# Substitutions in a minibinder against ribonuclease VapC

A lone tryptophan sits among the charged, polar and aliphatic side chains of this site on ribonuclease VapC, a protein from unclassified Gammaproteobacteria. The starting design was a 71-residue minibinder with three helices. Structures and binding outcomes were all predicted, and nothing was measured.

Target sequence: MSAGFLLDTCAISEPTRTRPDAAVVAWLDQDHTAKQCYISVITVAEIQQGISRLGDVVRAGKLHTWLNNVMLPKFHGRTLDVDMDTAKLWGDMRGQAMRQGRPLTMVDSLLAATARTHGLTVVTRNVRDFETMGVEVFNPWESPR

Starting binder: QRELYNEAYRLNSAFVRVFLHGEGEAAKQEMKEIAKEFKKVYKKIDPNGDSPAAAEWFRIQLAFQKRVVSQ

In silico complex, binder last:
């Protein structure tokens, strides 16, 4: 029902897990799905943060190789910046939530604001994390493909 | 045709897992065998090299696998 999908970090990272869900990875790699999938620059930042936290230089190097040679080329032209409309919506969402005593996490709220600005559905395993953010959500771990 | 795409996805997922989490000569040999089988499956999907709808994905994965295996 949307113009496409915005992947959260857990969705884009699924191929890097020790035991990835094969159906989720296949769904992400199907040509029709892949052409409708976007990522945010904040998701790239989260992946880099995860790599930089590793003490193991060999493992970090392998993840850098995967990031630069597989992930970033896959999303060339479909990696979204934080534009002015998104920044304003994001600030509004967080400010309203703070008034209600229910502060939103920075990353999830930014992803939701990005999705709302671009008319995208958030792809996540953690549907509850987005339920109050006014964004459509899809969980490929629990849905038929 | 769908069975071939599913096999390609499975092989690539296995390659990535071994690359990221495997160690030593056994992992290197396993990756070489997976890359060989992945290329065979691709040739069955696109025998003429006509760049089907999934061609971008296959080219990225083939280049990545070749880069890793040649190291």
């Amino acid at each position: 029902m949307s113009a496409g999908f915005l992947l959260d970090t857990c969705a884009i990272s699924e191929p890097t897990r020790t035991r990835p869900d094969a159906a989720v990875v296949a769904w992400l790699d199907q040509d029709h799905t892949a052409k409708q999938c976007y990522i945010s620059v904040i998701t790239v930042a989260e992946i880099q943060q995860g790599i930089s936290r590793l003490g193991d230089v060999v493992r970090a190097g392998k993840l850098h190789t995967w990031l630069n040679n597989v992930m970033l080329p896959k999303f060339h032209g479909r990696t979204l910046d934080v534009d002015m409309d998104t920044a304003k919506l994001w600030g509004d969402m967080r400010g309203q939530a703070m008034r209600q005593g229910r502060p939103l996490t920075m990353v999830d709220s930014l992803l939701a604001a990005t999705a709302r600005t671009h008319g995208l559905t958030v792809v996540t395993r953690n549907v509850r994390d987005f339920e109050t953010m006014g964004v459509e959500v899809f969980n490929p771990w629990e849905s038929p493909r | 045709q769908r069975e071939l795409y599913n096999e390609a996805y499975r092989l690539n997922s296995a390659f990535v897992r071994v690359f990221l989490h495997g160690e030593g000569e056994a992992a290197k040999q396993e990756m070489k065998e997976i890359a060989k089988e992945f290329k065979k499956v691709y040739k069955k999907i696109d025998p003429n090299g006509d760049s089907p709808a999934a061609a971008e994905w296959f080219r990225i994965q083939l280049a990545f696998q070749k880069r890793v295996v040649s190291q």

Initially, binder helix 1 placed Y9 against target A26, D29 and Q30, while binder F19, L20 and H21 gathered around target T16 to T18 and the helix carrying K62 and the tryptophan, W66. On binder helix 3, W57 hydrogen-bonded to target D29, I60 touched target P73, and F64 lay against target N69 and V70. Each candidate was made from the running best and compared with it. All substitutions were in the binder.

## Y9R+S51D

Predicted binding was much stronger with Y9R+S51D. On helix 1, the new arginine formed a salt bridge with target D31 and lay against D29 and A34, a reasonable fit for this acidic patch. Binder loop position 51 made no lasting contact as either serine or aspartate.

The binder also repositioned: its R2 reached target H32, its Y5 and N6 engaged target D31, and its W57 left target D29. Neither substitution could be credited alone. This candidate became the running best.

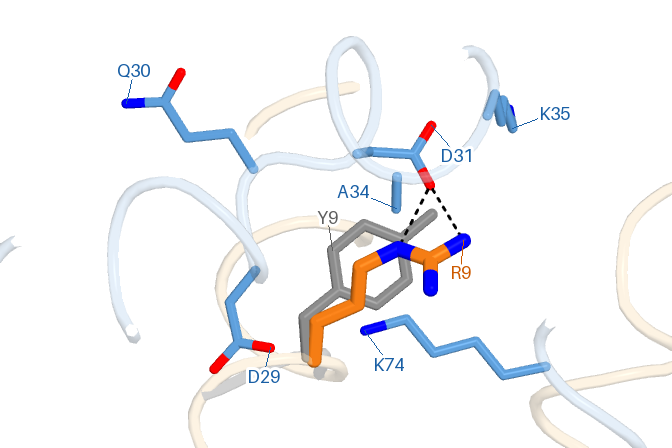
Y9R near target D29, D31 and A34, with the old binder laid onto the new pose (old side chain gray, new one orange, target residues blue). Throughout, dashed lines are the polar contacts of just the one model drawn; the discussion ignores those that don't recur across predictions.

## W57Y

W57Y was predicted to be helpful. In the new pose, the helix 3 tryptophan had rested against target P73 and K74, and tyrosine kept both contacts. A smaller ring may have fitted more easily against the proline and the lysine's aliphatic stem. Elsewhere, binder D51 gained a salt bridge with target K35, although it also approached the like-charged target D31. The running best now carried Y9R+S51D+W57Y.

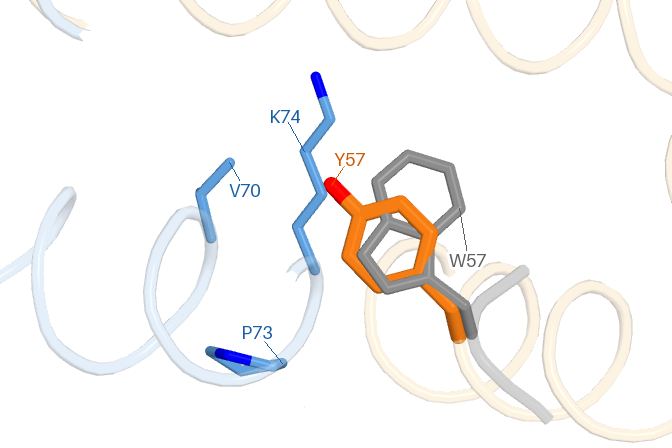
W57Y beside target V70, P73 and K74.

## Q61H

Q61H left predicted binding much weaker. The helix 3 glutamine had hydrogen-bonded to the backbone of target N69, whereas histidine only grazed target V70. A rigid ring probably could not place a donor where the flexible amide had. Binder Y5, N6 and R9 also lost interactions with target D31, and the substitution was dropped.

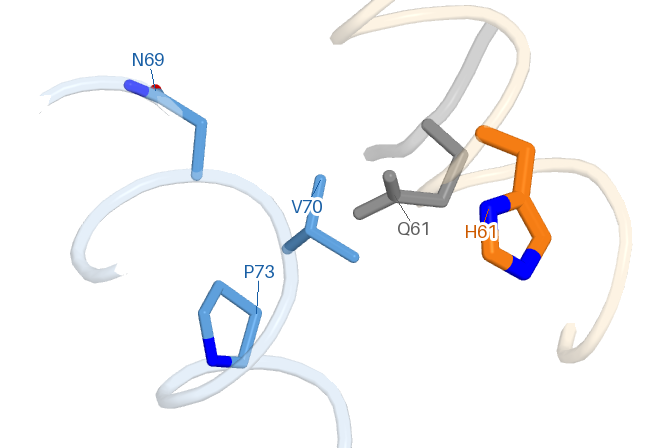
Q61H with target N69, V70 and P73.

## S13G+H21I

Together, S13G+H21I were predicted to be harmful. Both lay on helix 1. Glycine removed the serine's hydrogen bond to target D29. Binder H21 had hydrogen-bonded to the backbone of target T16, R17 and T18, but isoleucine, with no polar side-chain atoms, only brushed that region. Either loss could have mattered, as could glycine's tendency to loosen a helix. Neither change was kept.

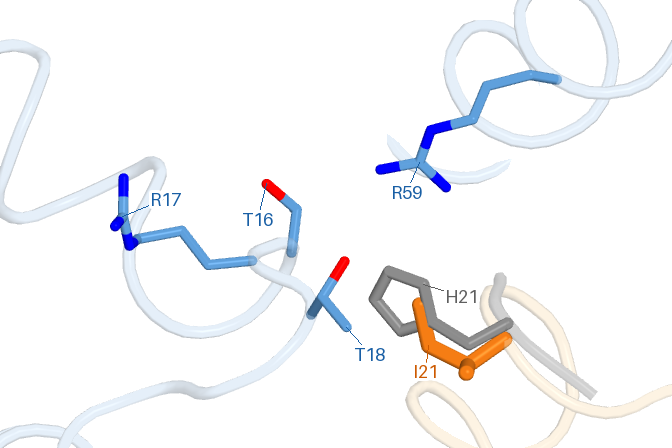
H21I near target T16, R17, T18 and R59.

## N12L+Q61H

With N12L+Q61H, predicted binding was far weaker. Helix 1 position 12 only skimmed target V70, whether as asparagine or leucine. Histidine at binder position 61 again lost the bond to the backbone of target N69. Since Q61H had been very damaging alone, it could account for the result, and leucine did not rescue it. The pair was discarded.

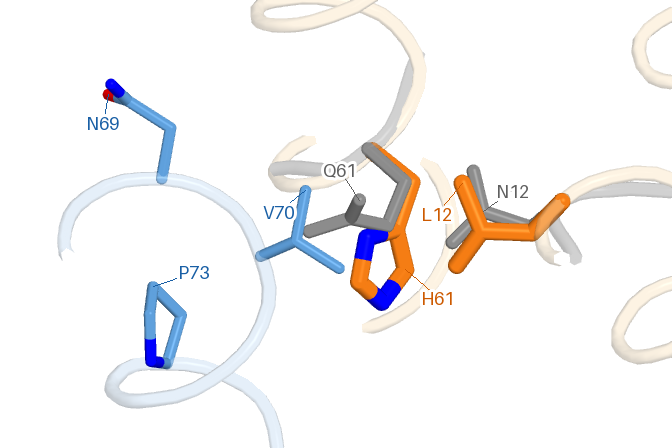
Q61H and N12L with target N69, V70 and P73.

## V16L+L20F

The helix 1 pair V16L+L20F was predicted to be very harmful. Binder V16 had nestled against target V70, while leucine made only glancing contact with target P15 and W66. Phenylalanine kept binder L20's contacts with target T16, K62, L63 and W66 but lost its backbone hydrogen bond to target R59.

The binder moved, and its Y5 and N6 let go of target D31. The larger side chains may have crowded this hydrophobic patch, though their effects were not separated. The running best stood.

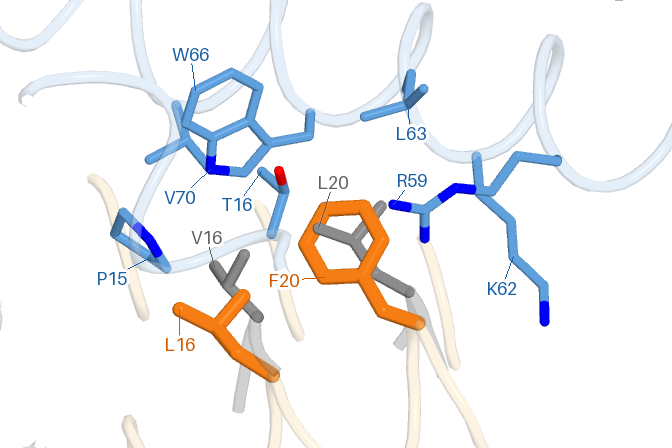
L20F and V16L among target T16, R59, K62, L63, W66 and V70.

## R9Y+K43E

Predicted binding was essentially unchanged by R9Y+K43E. Restoring tyrosine at binder position 9 removed the salt bridge to target D31, but the ring lay against target D29, D31, A34 and K74. Position 43, on binder helix 2, stayed clear of the target. The ring's broad contact may have compensated, suggesting that the salt bridge was not indispensable. The candidate was not adopted.

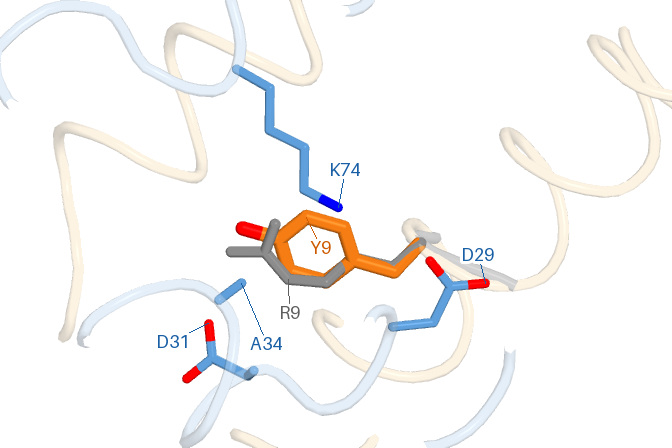
R9Y with target D29, D31, A34 and K74.

## N6M+R67F

N6M+R67F made predicted binding much weaker. On helix 1, asparagine had hydrogen-bonded to the backbone of target D31, and methionine found no stable partner. On helix 3, arginine had hydrogen-bonded to target N69, while phenylalanine merely brushed target T65. Both substitutions replaced a polar contact with a side chain unable to reproduce it, so either could have been responsible. Both were rejected.

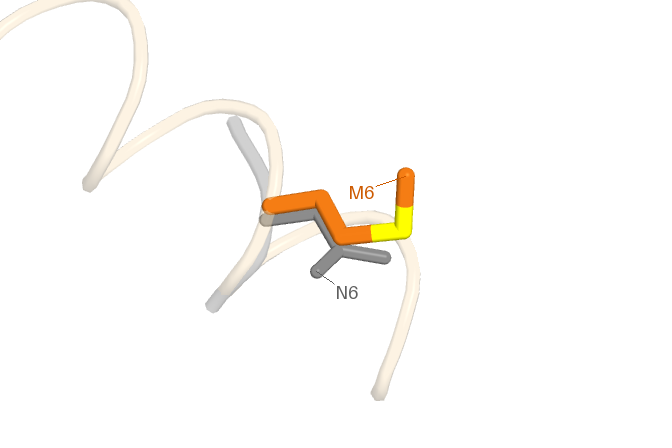
N6M, with the old binder laid onto the new pose and no target residue close enough to draw.

## R17Y

On its own, R17Y was predicted to be strongly harmful. The tyrosine, on binder helix 1, retained the arginine's contact with target P20 and even added a hydrogen bond to the backbone of target T18. However, binder H21 no longer rested against target R17, and binder D51 lost its close contact with target K35. The ring may have disturbed how the binder sat, but the local contacts did not explain so large a decline. Arginine was retained.

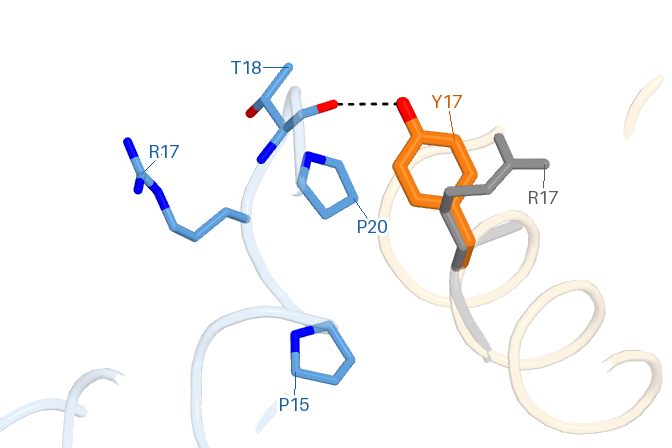
R17Y beside target P15, R17, T18 and P20.

## F19Q+Y57F

Predicted binding weakened with F19Q+Y57F. Glutamine on helix 1 preserved the backbone hydrogen bond to target K62 but lost the phenyl ring's packing against target K62 and T65. Phenylalanine at binder position 57 touched target P73 and K74 just as tyrosine had. The lost packing at position 19 was the more visible explanation, although the missing hydroxyl at 57 could not be excluded. Neither was carried forward.

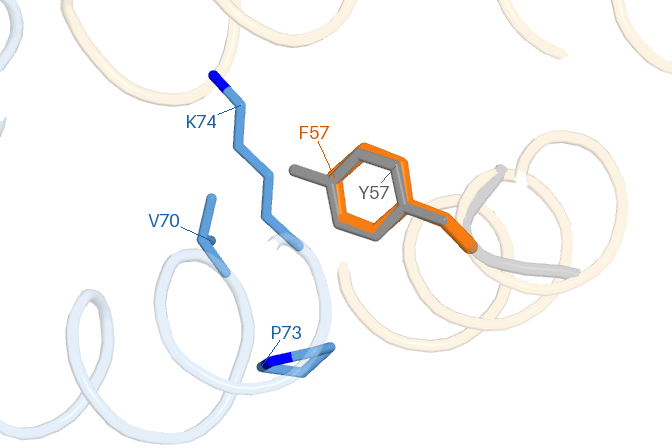
Y57F next to target V70, P73 and K74.

## D51G

D51G was predicted to be harmful. Glycine in this binder loop made no lasting target contact, giving up the salt bridge to target K35 along with the close approach to target D31. The attraction to the lysine apparently outweighed repulsion from the aspartate, though a more flexible loop might also have contributed. Aspartate stayed.

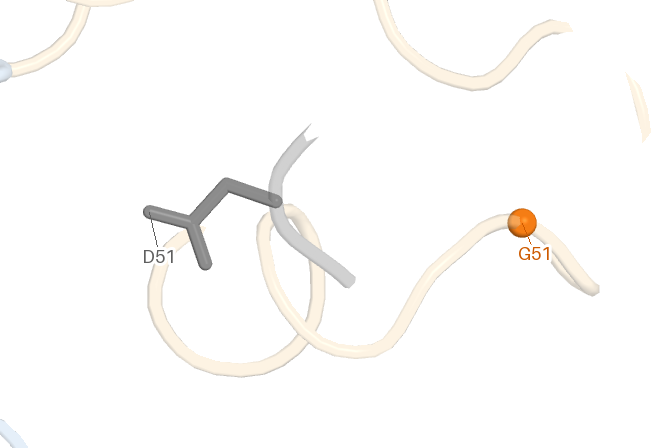
D51G, with the old binder laid onto the new pose and no target residue near enough to appear.

## V16T

Weaker predicted binding followed V16T. Threonine resembles valine in shape but exchanges a methyl for a hydroxyl, and it only grazed target W66 and V70 where valine had sat firmly against V70. A polar group was probably a poor match for these hydrophobic neighbors. Binder D51 also lost its salt bridge to target K35. The substitution was set aside.

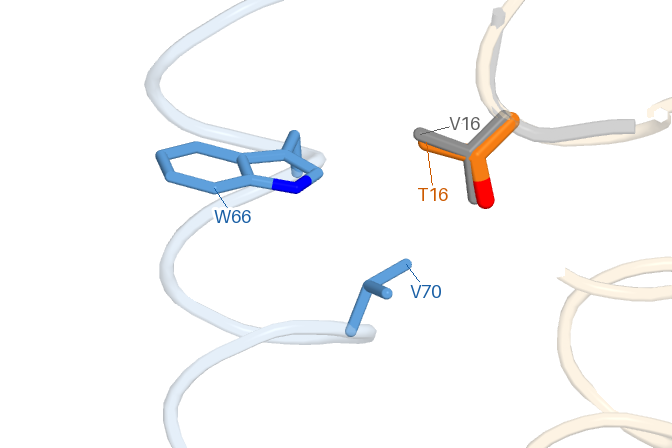
V16T near target W66 and V70.

## Y5L+R17D

Y5L+R17D, both on helix 1, were predicted to be harmful. Leucine lost the tyrosine's contact with target D31, and aspartate lost the arginine's contact with target P20. Both replacements may simply have been too short. Binder R2 gained a salt bridge with target D31, but binder N6 lost its hydrogen bond there. The running best was unchanged.

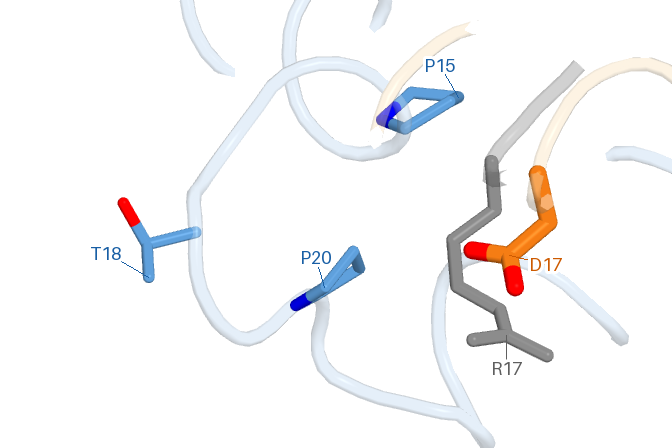
R17D with target P15, T18 and P20.

## H21Y

Predicted binding was far weaker after H21Y. The histidine, at the end of binder helix 1, had hydrogen-bonded along the backbone of target T16 to T18. With tyrosine, the complex could not be modelled reliably, so no new contacts could be read. As with isoleucine, a plausible inference was that the replacement could not match histidine's compact ring and bonding geometry. Histidine was kept.

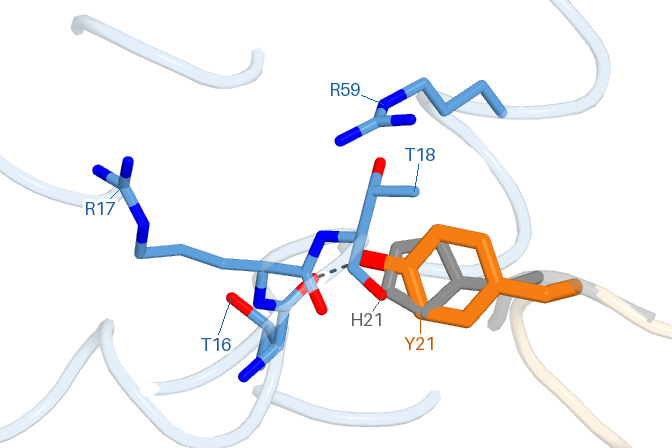
H21Y near target T16, R17, T18 and R59.

## K43E

Alone, K43E was predicted to be harmless, with no clear benefit. Neither lysine nor glutamate at this helix 2 position engaged the target, which probably explained why reversing the charge mattered so little. This also supported reading the earlier R9Y as roughly neutral. The substitution was not adopted.

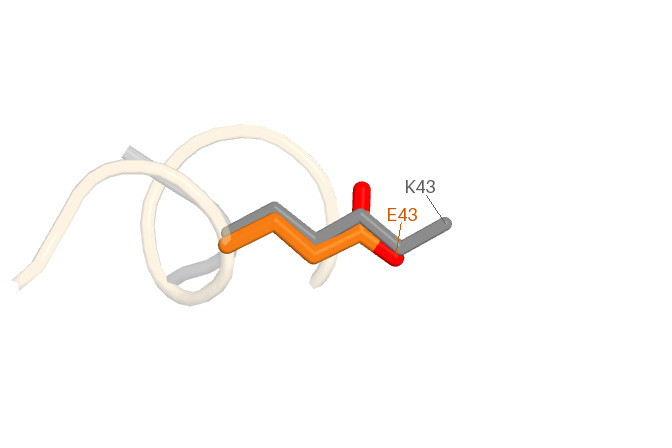
K43E, with no target residue close enough to show.

## N6H+D51G

The combination N6H+D51G gave weaker predicted binding. Histidine touched target D29 in place of the asparagine's hydrogen bond to the backbone of target D31, and glycine again removed the salt bridge to target K35. Binder S13 also lost its bond to target D29. Because D51G had been unfavorable alone, histidine's own effect remained uncertain. The pair was dropped.

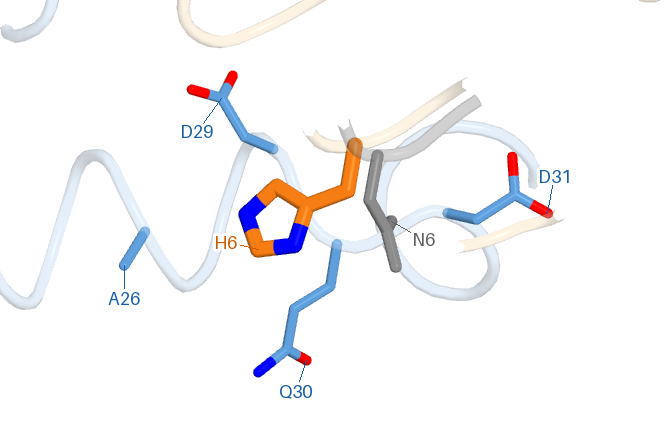
N6H beside target A26, D29, Q30 and D31.

## R10I

R10I was predicted to be harmful. Both side chains at this helix 1 position only skimmed target D29, so direct contacts did not explain the result. Removing a positive charge near an acidic patch may have played a part. Farther away, binder H21 lost its bond to the backbone of target R17, and binder D51 its close contact with target K35. Arginine remained.

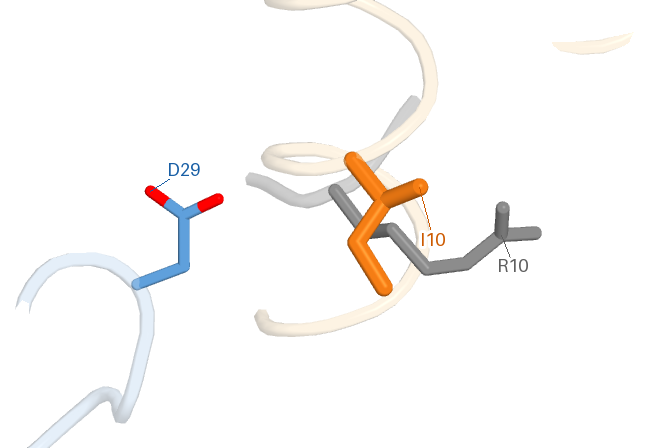
R10I near target D29.

## V16I+F19Y

Predicted binding was weaker with V16I+F19Y. Isoleucine still met target V70, and tyrosine preserved the phenylalanine's contacts with target K62 and T65. Yet binder G22 lost its backbone hydrogen bond to target K62, and binder D51 no longer rested against target K35. The slight extra bulk may have nudged helix 1, though neither substitution could be singled out. Neither was kept.

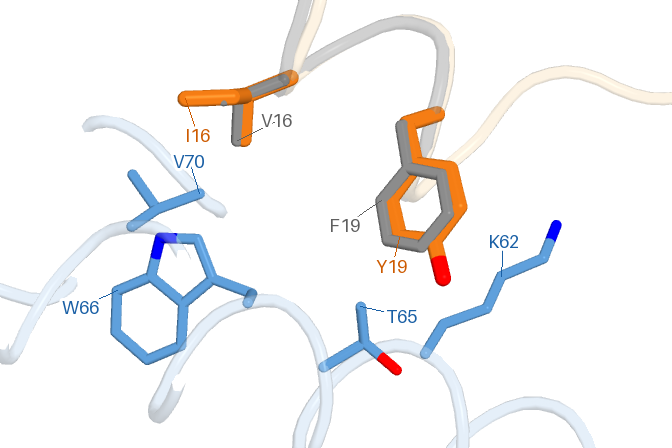
F19Y and V16I with target K62, T65, W66 and V70.

## R9K+F64L

R9K+F64L was predicted to be harmful. Lysine kept the salt bridge to target D31 and bonded to the backbone of target D29, but lacked the arginine's packing against target D29 and A34. On helix 3, leucine touched only target N69, where phenylalanine had also covered T65 and V70. Binder Y5, N6 and S13 lost contacts too. Reduced packing at either position could explain the decline, and the candidate was rejected.

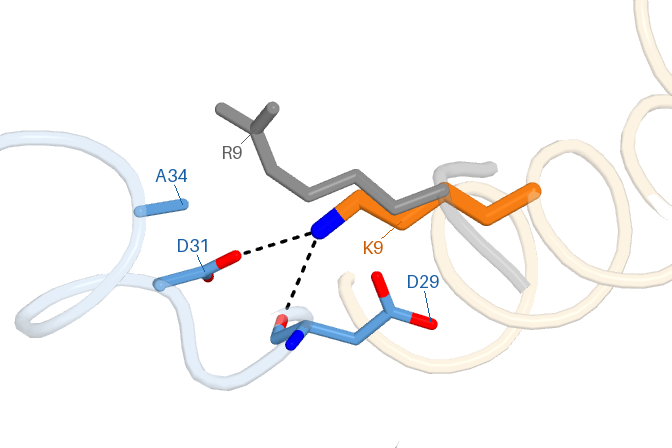
R9K with target D29, D31 and A34.

## The best design

The best design overall carried Y9R+S51D+W57Y. Its predicted binding was much stronger than that of the starting design, and its interface was modelled with confidence.

Final binder: QRELYNEARRLNSAFVRVFLHGEGEAAKQEMKEIAKEFKKVYKKIDPNGDDPAAAEYFRIQLAFQKRVVSQ

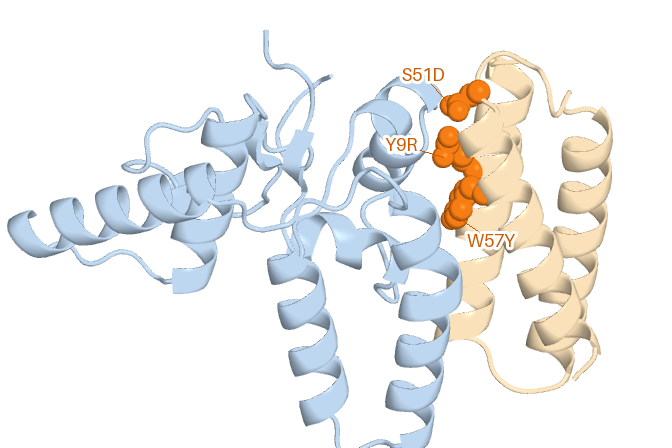
The final complex, with the target pale blue, the binder pale orange and the side chains that differ from the start as orange spheres.

## What the predictions favored

Around target D29, D31 and A34, the predictions favored binder Y5, hydrogen-bonding side chains at 6 and 13, and a broad side chain at 9, where arginine and tyrosine performed similarly. They also favored arginine at binder position 10, and aspartate at 51 to pair with target K35.

Around target K62, W66 and V70, they favored closely fitted hydrophobic groups: binder V16, F19, L20 and F64. Every candidate that enlarged, trimmed or added polarity to these fared worse, although only V16T was tested alone. At target P73 and K74, binder position 57 did better as tyrosine than as tryptophan, with binder I60 alongside.

The clearest single-position preferences were for binder H21 along the backbone of target T16 to T18, binder Q61 at the backbone of target N69, and binder R17 beside target P20. Binder R67 also bonded to target N69, but was changed only in a pair. The predictions argued against new rings at binder positions 17 and 61, a larger ring at 21, and trading polar contacts for hydrophobic bulk. Binder position 43, away from the interface, tolerated either charge.